# Design review: a minibinder for a DUF3888 protein

Target, a DUF3888 domain-containing protein from Eubacteriales: MKKILVICYLIMCFVYCTPQEVIAEQNNNAKQGIPYEYTPKEGSIEELYKDIIVTLIVPYISREVETHYGQPLLYDLFDIKFLKIERPSYRSFEFIIKLQIRPFVGAHNTIGIDDITIRITPSETQVEEFKHIKSFPIPPNLK

Starting binder, 79 residues: SMTHEEKLKYYTEKFTKELLIFHKNKNSPKEEFDRAFEKAKKTILEAIAFVKEAGDKEYEKRYMSRYMQLLVLRDMYRQ

Backbone model:
């Protein structure tokens, strides 16, 4: 008699509960030091936050680029990829960002791929590592 | 008159040359440094105005990024 209502209720509970747990686990995994190559949606608040962070660290990136290449190359501020973001301790204000740039010459001839690791705290911002990943040939008319 | 693509090439090449000249002047006396900076700045601001009027959102983004990086380099060289 009321067994049919109980079965329908249990089926509805299974349907409602599963998708939300999957979404929550997916978000949690993105925070755990798994490579975070994140491209925010255009116009999102996340795009704005990333652009603010980029704005604050550009001087450190540009200094490393000039040091490595012997000249100031451009690398498009919107083309910086955040490969990983870490917060080593719970609620600490220490952040470690691993980012990737593609410096170019002339119109847009990419000549390198470089990874830069930057440590950010309230008291200092410091480049921890510059790693040259790949070189591409420079066109002869751009030397 | 120049096409849209020809203007993009013109501005990009001109700014690239002026940026290199600016960098060669990074240790120059203030007057020479400022003159080279203002030349590159004038070109990129004209490029931005052109692409804004043309509705070219992709190049508006690209030229704005170049302008911002020019400002960073000026401050970096004159700390």
């Amino acid at each position: 008699m009321k067994k049919i209502l109980v079965i329908c209720y249990l089926i509805m509970c299974f349907v409602y509960c599963t998708p939300q747990e999957v979404i929550a686990e997916q978000n949690n995994n993105a925070k755990q030091g798994i490579p975070y190559e994140y491209t925010p949606k255009e116009g999102s608040i996340e795009e704005l936050y990333k652009d603010i962070i980029v704005t604050l660290i550009v001087p450190y990136i540009s200094r490393e680029v000039e040091t490595h290449y012997g000249q100031p190359l451009l690398y498009d501020l919107f083309d910086i990829k955040f490969l990983k973001i870490e917060r080593p301790s719970y609620r600490s204000f220490e952040f470690i960002i691993k980012l990737q740039i593609r410096p170019f010459v002339g119109a847009h001839n990419t000549i390198g791929i470089d990874d830069i690791t930057i440590r950010i705290t309230p008291s200092e911002t410091q480049v921890e590592e510059f790693k040259h990943i790949k070189s591409f040939p420079i066109p002869p008319n751009l030397k | 008159s120049m096409t849209h693509e020809e203007k993009l090439k013109y501005y990009t090449e001109k700014f690239t040359k002026e940026l290199l000249i600016f960098h060669k002047n990074k240790n120059s006396p203030k007057e020479e440094f400022d003159r080279a900076f203002e030349k590159a700045k004038k070109t990129i601001l004209e490029a931005i105005a052109f692409v804004k009027e043309a509705g070219d959102k992709e190049y508006e983004k690209r030229y704005m990024s170049r302008y911002m990086q020019l400002l960073v380099l000026r401050d970096m060289y004159r700390q």

The site on the target comprises a helical patch (V58, P59, S62, R63, E66), a loop running from P72 to F78, and loop residues F104, G106, A107 and H108. Binder helix 3 makes most of the contacts, assisted by helix 1 and the loop residue K26. All structures and effects on binding here are computed rather than measured.

Substitutions always refer to the binder. Each candidate is built on and compared with the current lead, initially the starting sequence.

## 1. Q69K

Predicted affinity decreases sharply with Q69K. Binder Q69, in helix 3, packs against target L74, Y75 and L77 and hydrogen-bonds to the Y75 backbone. Lysine bonds to the target L73 backbone instead and keeps only the Y75 packing, while binder R66 loses its bond to target A107. New salt bridges from binder R62 and R66 to target D76 do not compensate, suggesting that a neutral amide fits this leucine-lined spot better.

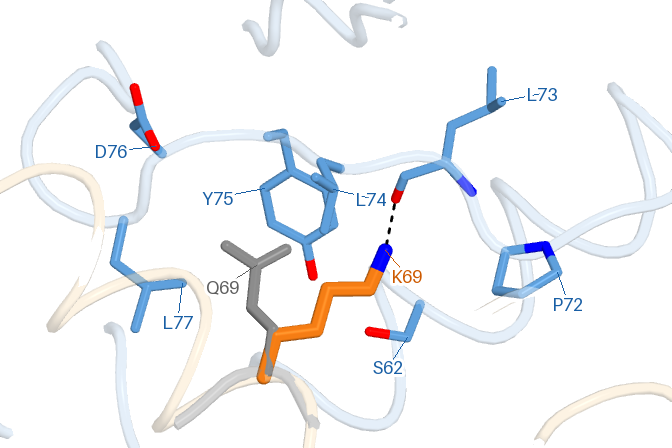
Q69K near target L73, L74, Y75 and L77, with the old side chain gray, the new one orange and target residues blue. Throughout, dashed lines are the polar contacts of just the one model drawn; some don't hold up in repeat predictions, and the text doesn't count them.

## 2. T16N

T16N is predicted to be tolerated. In helix 1, threonine only grazes target G106, whereas asparagine hydrogen-bonds to its backbone. The bond may merely replace one with water, and the lead keeps threonine.

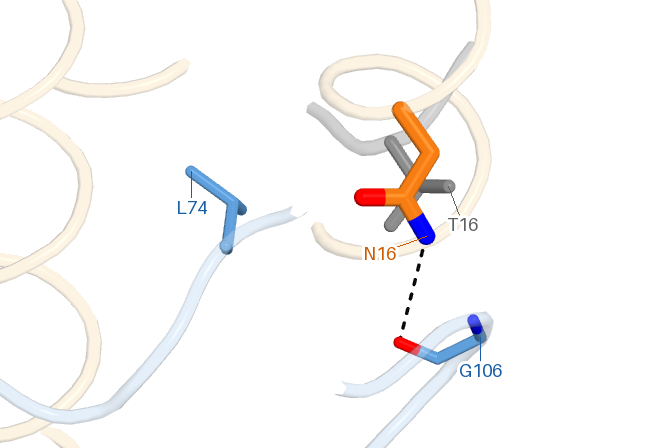
T16N beside target L74 and G106.

## 3. R62Y

R62Y is predicted to be severely damaging. The helix 3 arginine lies against target F78, but tyrosine rests on target D76, and binder S65 also loses touch with F78. Arginine's long, flexible side chain probably covers that ring in a way the stiffer tyrosine cannot.

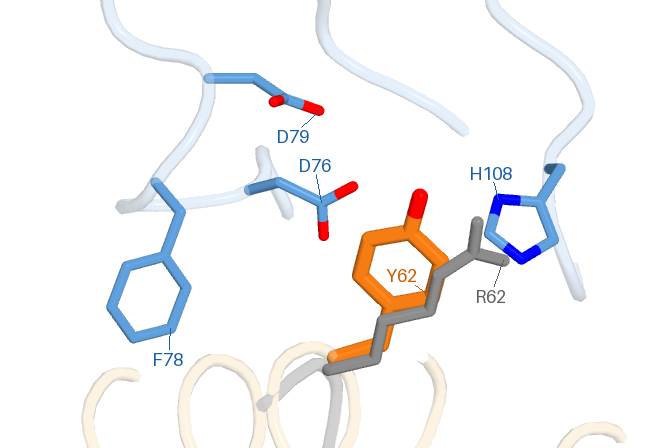
R62Y with target D76, F78, D79 and H108.

## 4. L73I

Predicted affinity holds steady with L73I. Both side chains reach from helix 3 to target P72, so either hydrophobic shape seems adequate. Added packing of binder H23 on target Q71 and binder M76 on target E66 brings no clear benefit, and leucine stays.

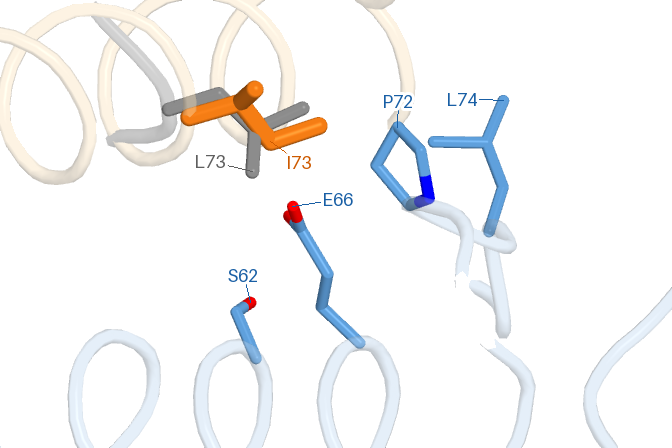
L73I near target E66, P72 and L74.

## 5. L19T/H23I/Q69F

L19T/H23I/Q69F causes a large decrease in predicted affinity. In the lead, binder L19 and H23 on helix 1 cover target L74 and P72, while binder Q69 bonds to the same loop. The candidate has no reliable modelled placement, so its contacts cannot explain the result, although phenylalanine necessarily lacks glutamine's hydrogen-bonding amide.

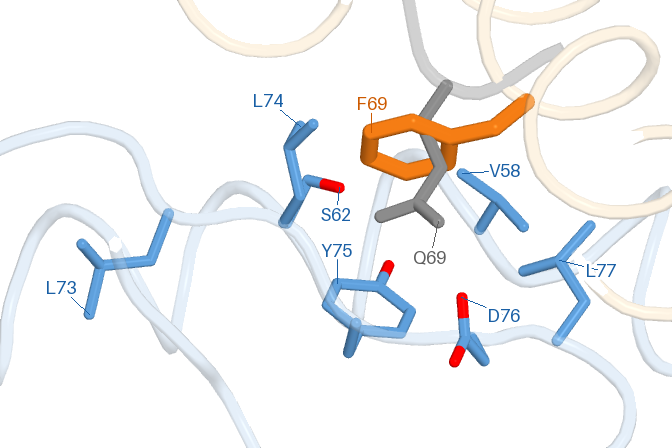
Q69F, one of three substitutions, near target L74, Y75 and L77.

## 6. K61V/S65T/M76Y

The prediction for K61V/S65T/M76Y is strongly damaging. All three sit in helix 3: binder K61 normally meets target F78, binder S65 meets target L77 and F78, and binder M76 lies across target S62 and R63. The modelled complex is too uncertain to show what the replacements do or which is responsible.

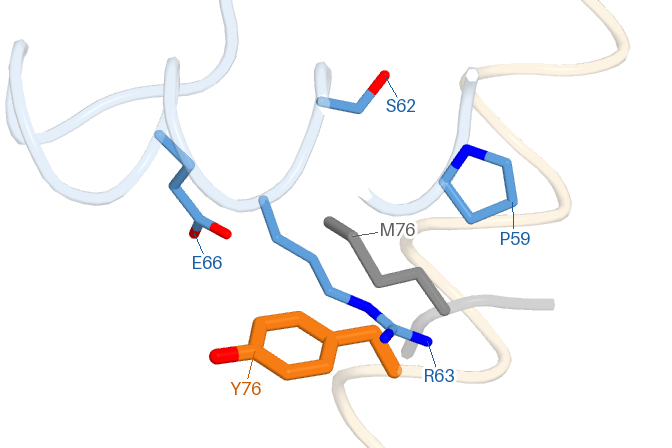
M76Y, one of three substitutions, with target P59, S62, R63 and E66.

## 7. K61A/S65D/V72A

With K61A/S65D/V72A, predicted affinity decreases steeply. Alanine 61 gives up target F78. Aspartate 65 still touches target L77 but loses serine's hydrogen bond to that backbone and its F78 contact. Binder V72 packs on target V58 and P59, whereas alanine only brushes V58. Thinner packing along helix 3 is a plausible cause, though the three effects cannot be separated.

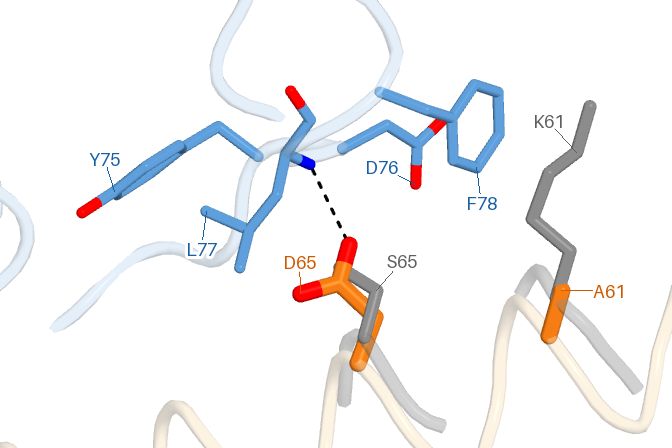
S65D and K61A beside target D76, L77 and F78.

## 8. S65N

S65N alone is predicted to be damaging. Asparagine preserves the hydrogen bond to the target L77 backbone but loses serine's packing on L77 and F78, and binder Q69 loses its L77 contact too. The bond alone appears insufficient: serine's small size probably lets the helix sit close to the loop.

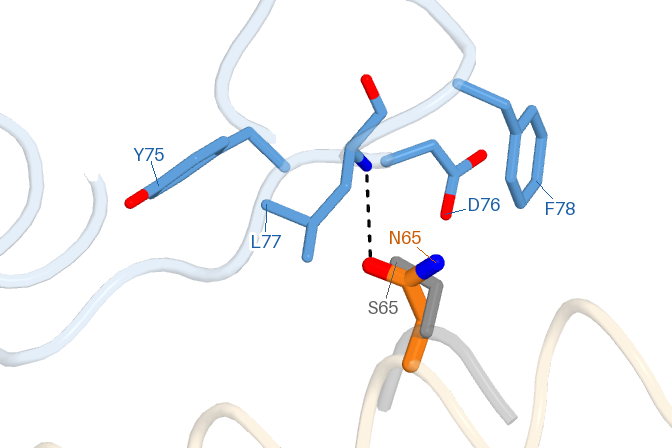
S65N beside target Y75, D76, L77 and F78.

## 9. L73K

Predicted affinity increases with L73K. Lysine retains leucine's packing on target P72 and adds a salt bridge to target E66, so it likely benefits from offering both a hydrocarbon stem and a charged tip. Binder L19 and L20 also gain contact with target P72, and binder R66 bonds to the target G106 backbone. This candidate becomes the current lead.

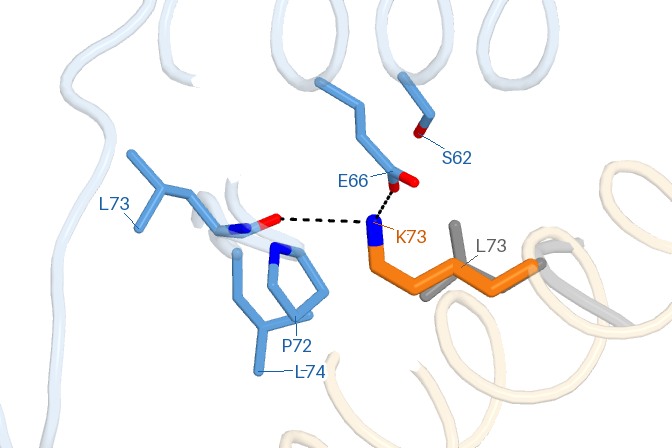
L73K with target S62, E66 and P72.

## 10. T16D

T16D is predicted to be tolerated, with no clear gain. Aspartate turns threonine's glancing contact with target G106 into a backbone hydrogen bond, and binder T12 and F15 gain packing on target G106 and L74, respectively. At the other end of helix 1, binder H23 loses its packing on target E66 and binder K26 its salt bridge there. These changes may offset one another, and the lead is unchanged.

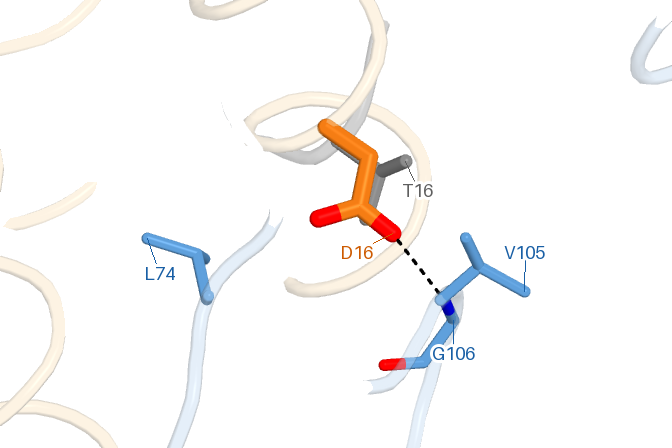
T16D near target L74, V105 and G106.

## 11. T16S/Y59V/Q69I

T16S/Y59V/Q69I is predicted to be highly damaging. Serine 16 only skims target L74 and G106, and neither residue at binder position 59 has a stable target contact. Isoleucine 69 packs on target L74 and Y75 but loses the backbone hydrogen bond and the L77 contact, while binder R62 shifts from target F78 to D76. Candidate 1 makes Q69I the likeliest cause, but it is not isolated here.

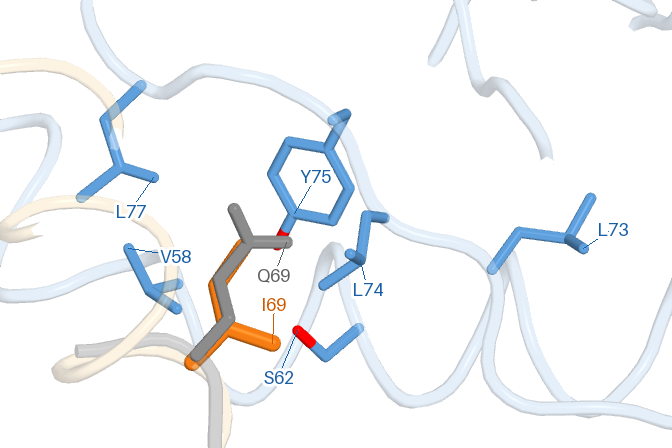
Q69I, one of three substitutions, near target L74, Y75 and L77.

## 12. R66E/V72T/Y77L

Predicted affinity decreases for R66E/V72T/Y77L. In helix 3, glutamate 66 keeps arginine's packing on target L74 and F104 but not its hydrogen bonds to the G106 and A107 backbone, whose carbonyls would suit a donor. Threonine 72 preserves valine's contacts, while leucine 77 loses tyrosine's hydrogen bond and packing with target E66. The lost polar contacts may together explain the decline.

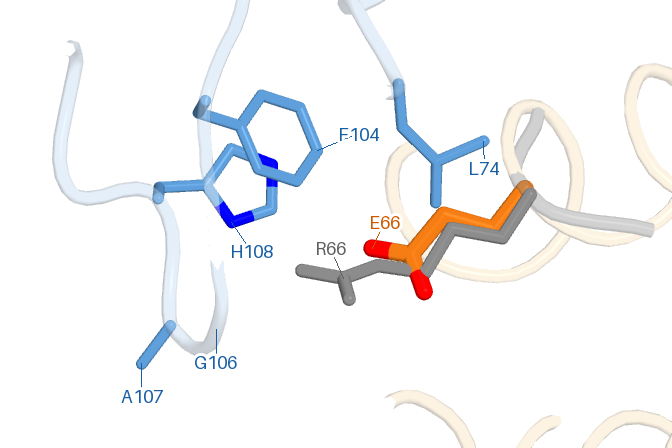
R66E, one of three substitutions, with target L74, F104, G106 and A107.

## 13. L20Q/H23F/I48L

L20Q/H23F/I48L is predicted to be advantageous and becomes the current lead. Glutamine 20 gives up leucine's contact with target P72. Phenylalanine 23 stays on that proline but drops histidine's hydrogen bond and packing with target E66. Binder position 48, in helix 2, has no persistent target contact before or after. Aromatic rings pair well with proline, which might help, but contacts are lost overall and do not explain the gain. No single substitution can be credited.

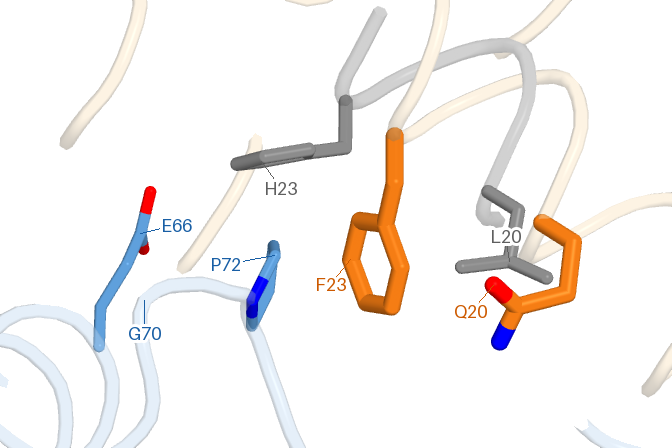
H23F and L20Q near target E66, G70 and P72.

## 14. K61Y/S65T/K73I

A large decrease in predicted affinity follows K61Y/S65T/K73I. Tyrosine 61 maintains contact with target F78. Threonine 65 touches target L77 but loses the backbone bond and F78, and isoleucine 73 trades the target E66 salt bridge for P72 packing. Binder R62 and Q69 also lose target F78 and L77, respectively. Both crowding at position 65 and the missing charge at 73 could contribute.

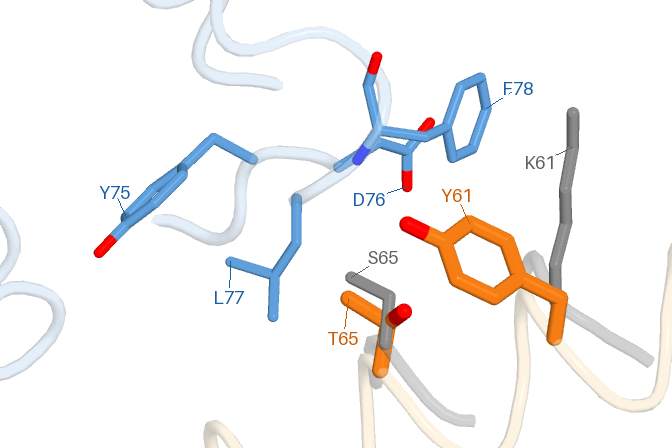
S65T and K61Y beside target D76, L77 and F78.

## 15. S65Y/K73L/M76Q

S65Y/K73L/M76Q is predicted to be very damaging. It puts a bulky ring where serine meets target L77 and F78, removes the lysine paired with target E66, and replaces the methionine covering target S62 and R63 with a more polar residue. No dependable binding arrangement emerges, so a clash at position 65 is only a conjecture.

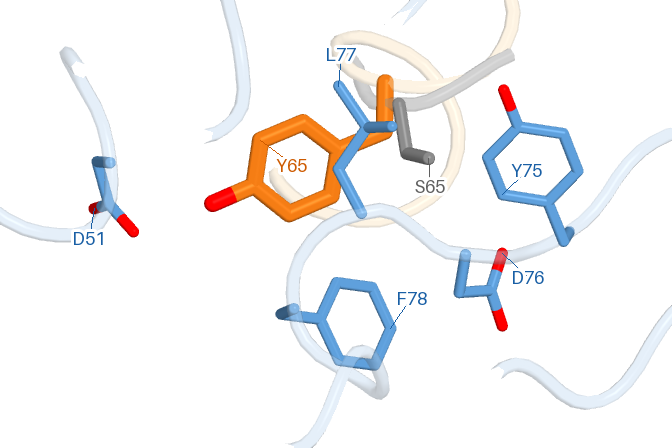
S65Y, one of three substitutions, near target Y75, D76, L77 and F78.

## 16. L19M/R66Y/Q69M

For L19M/R66Y/Q69M, predicted affinity decreases greatly. Methionine 19 still meets target L74, tyrosine 66 meets target F104, and methionine 69 packs on target L74, Y75 and L77. However, the hydrogen bonds from binder positions 66 and 69 to the target A107 and Y75 backbones disappear, and binder R62 leaves target F78. Packing seems a poor replacement for these bonds, although the substitutions cannot be judged separately.

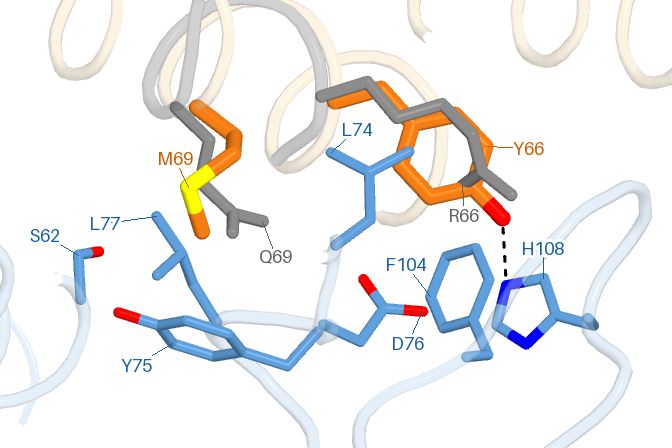
Q69M and R66Y with target L74, Y75, L77 and F104.

## The resulting design

The best design is candidate 13, carrying L20Q/H23F/I48L/L73K. Its predicted affinity is far higher than that of the starting binder, and its interface is modelled with confidence.

Final sequence: SMTHEEKLKYYTEKFTKELQIFFKNKNSPKEEFDRAFEKAKKTILEALAFVKEAGDKEYEKRYMSRYMQLLVKRDMYRQ

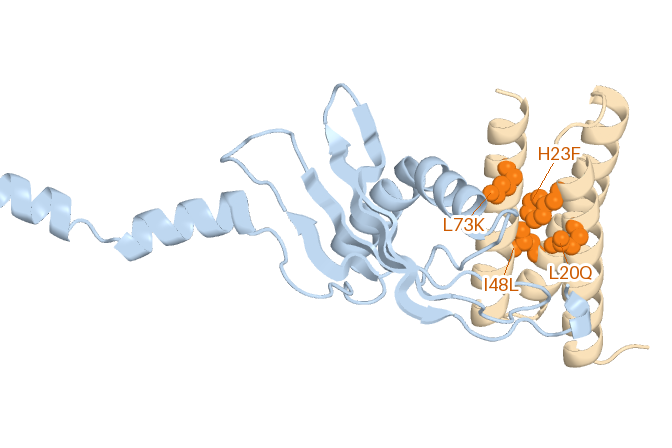
The final complex, with the target pale blue, the binder pale orange and side chains that differ from the start as orange spheres.

## What this target wants

The predictions favor a helix 3 that sits close against the target's L74–F78 loop. Single substitutions support three binder residues there: a long R62 over target F78, a small S65 bonded to the target L77 backbone, and a neutral Q69 bonded to the target Y75 backbone. Binder position 73 does best with lysine, which pairs with target E66.

Combined substitutions give weaker support for keeping the hydrogen-bond donors R66 and Y77 on the binder, along with the packing of its L19, K61, V72 and M76. Binder F23 on target P72 is favored as part of a set with Q20 and L48. Binder position 16 accepts asparagine or aspartate without a clear gain.

The predictions argue against enlarging binder S65, putting tyrosine at 62, or giving up the amide at 69 for a positive charge or a hydrophobic side chain. New contacts with target D76 do not rescue candidates that lose their hold on the neighboring loop residues.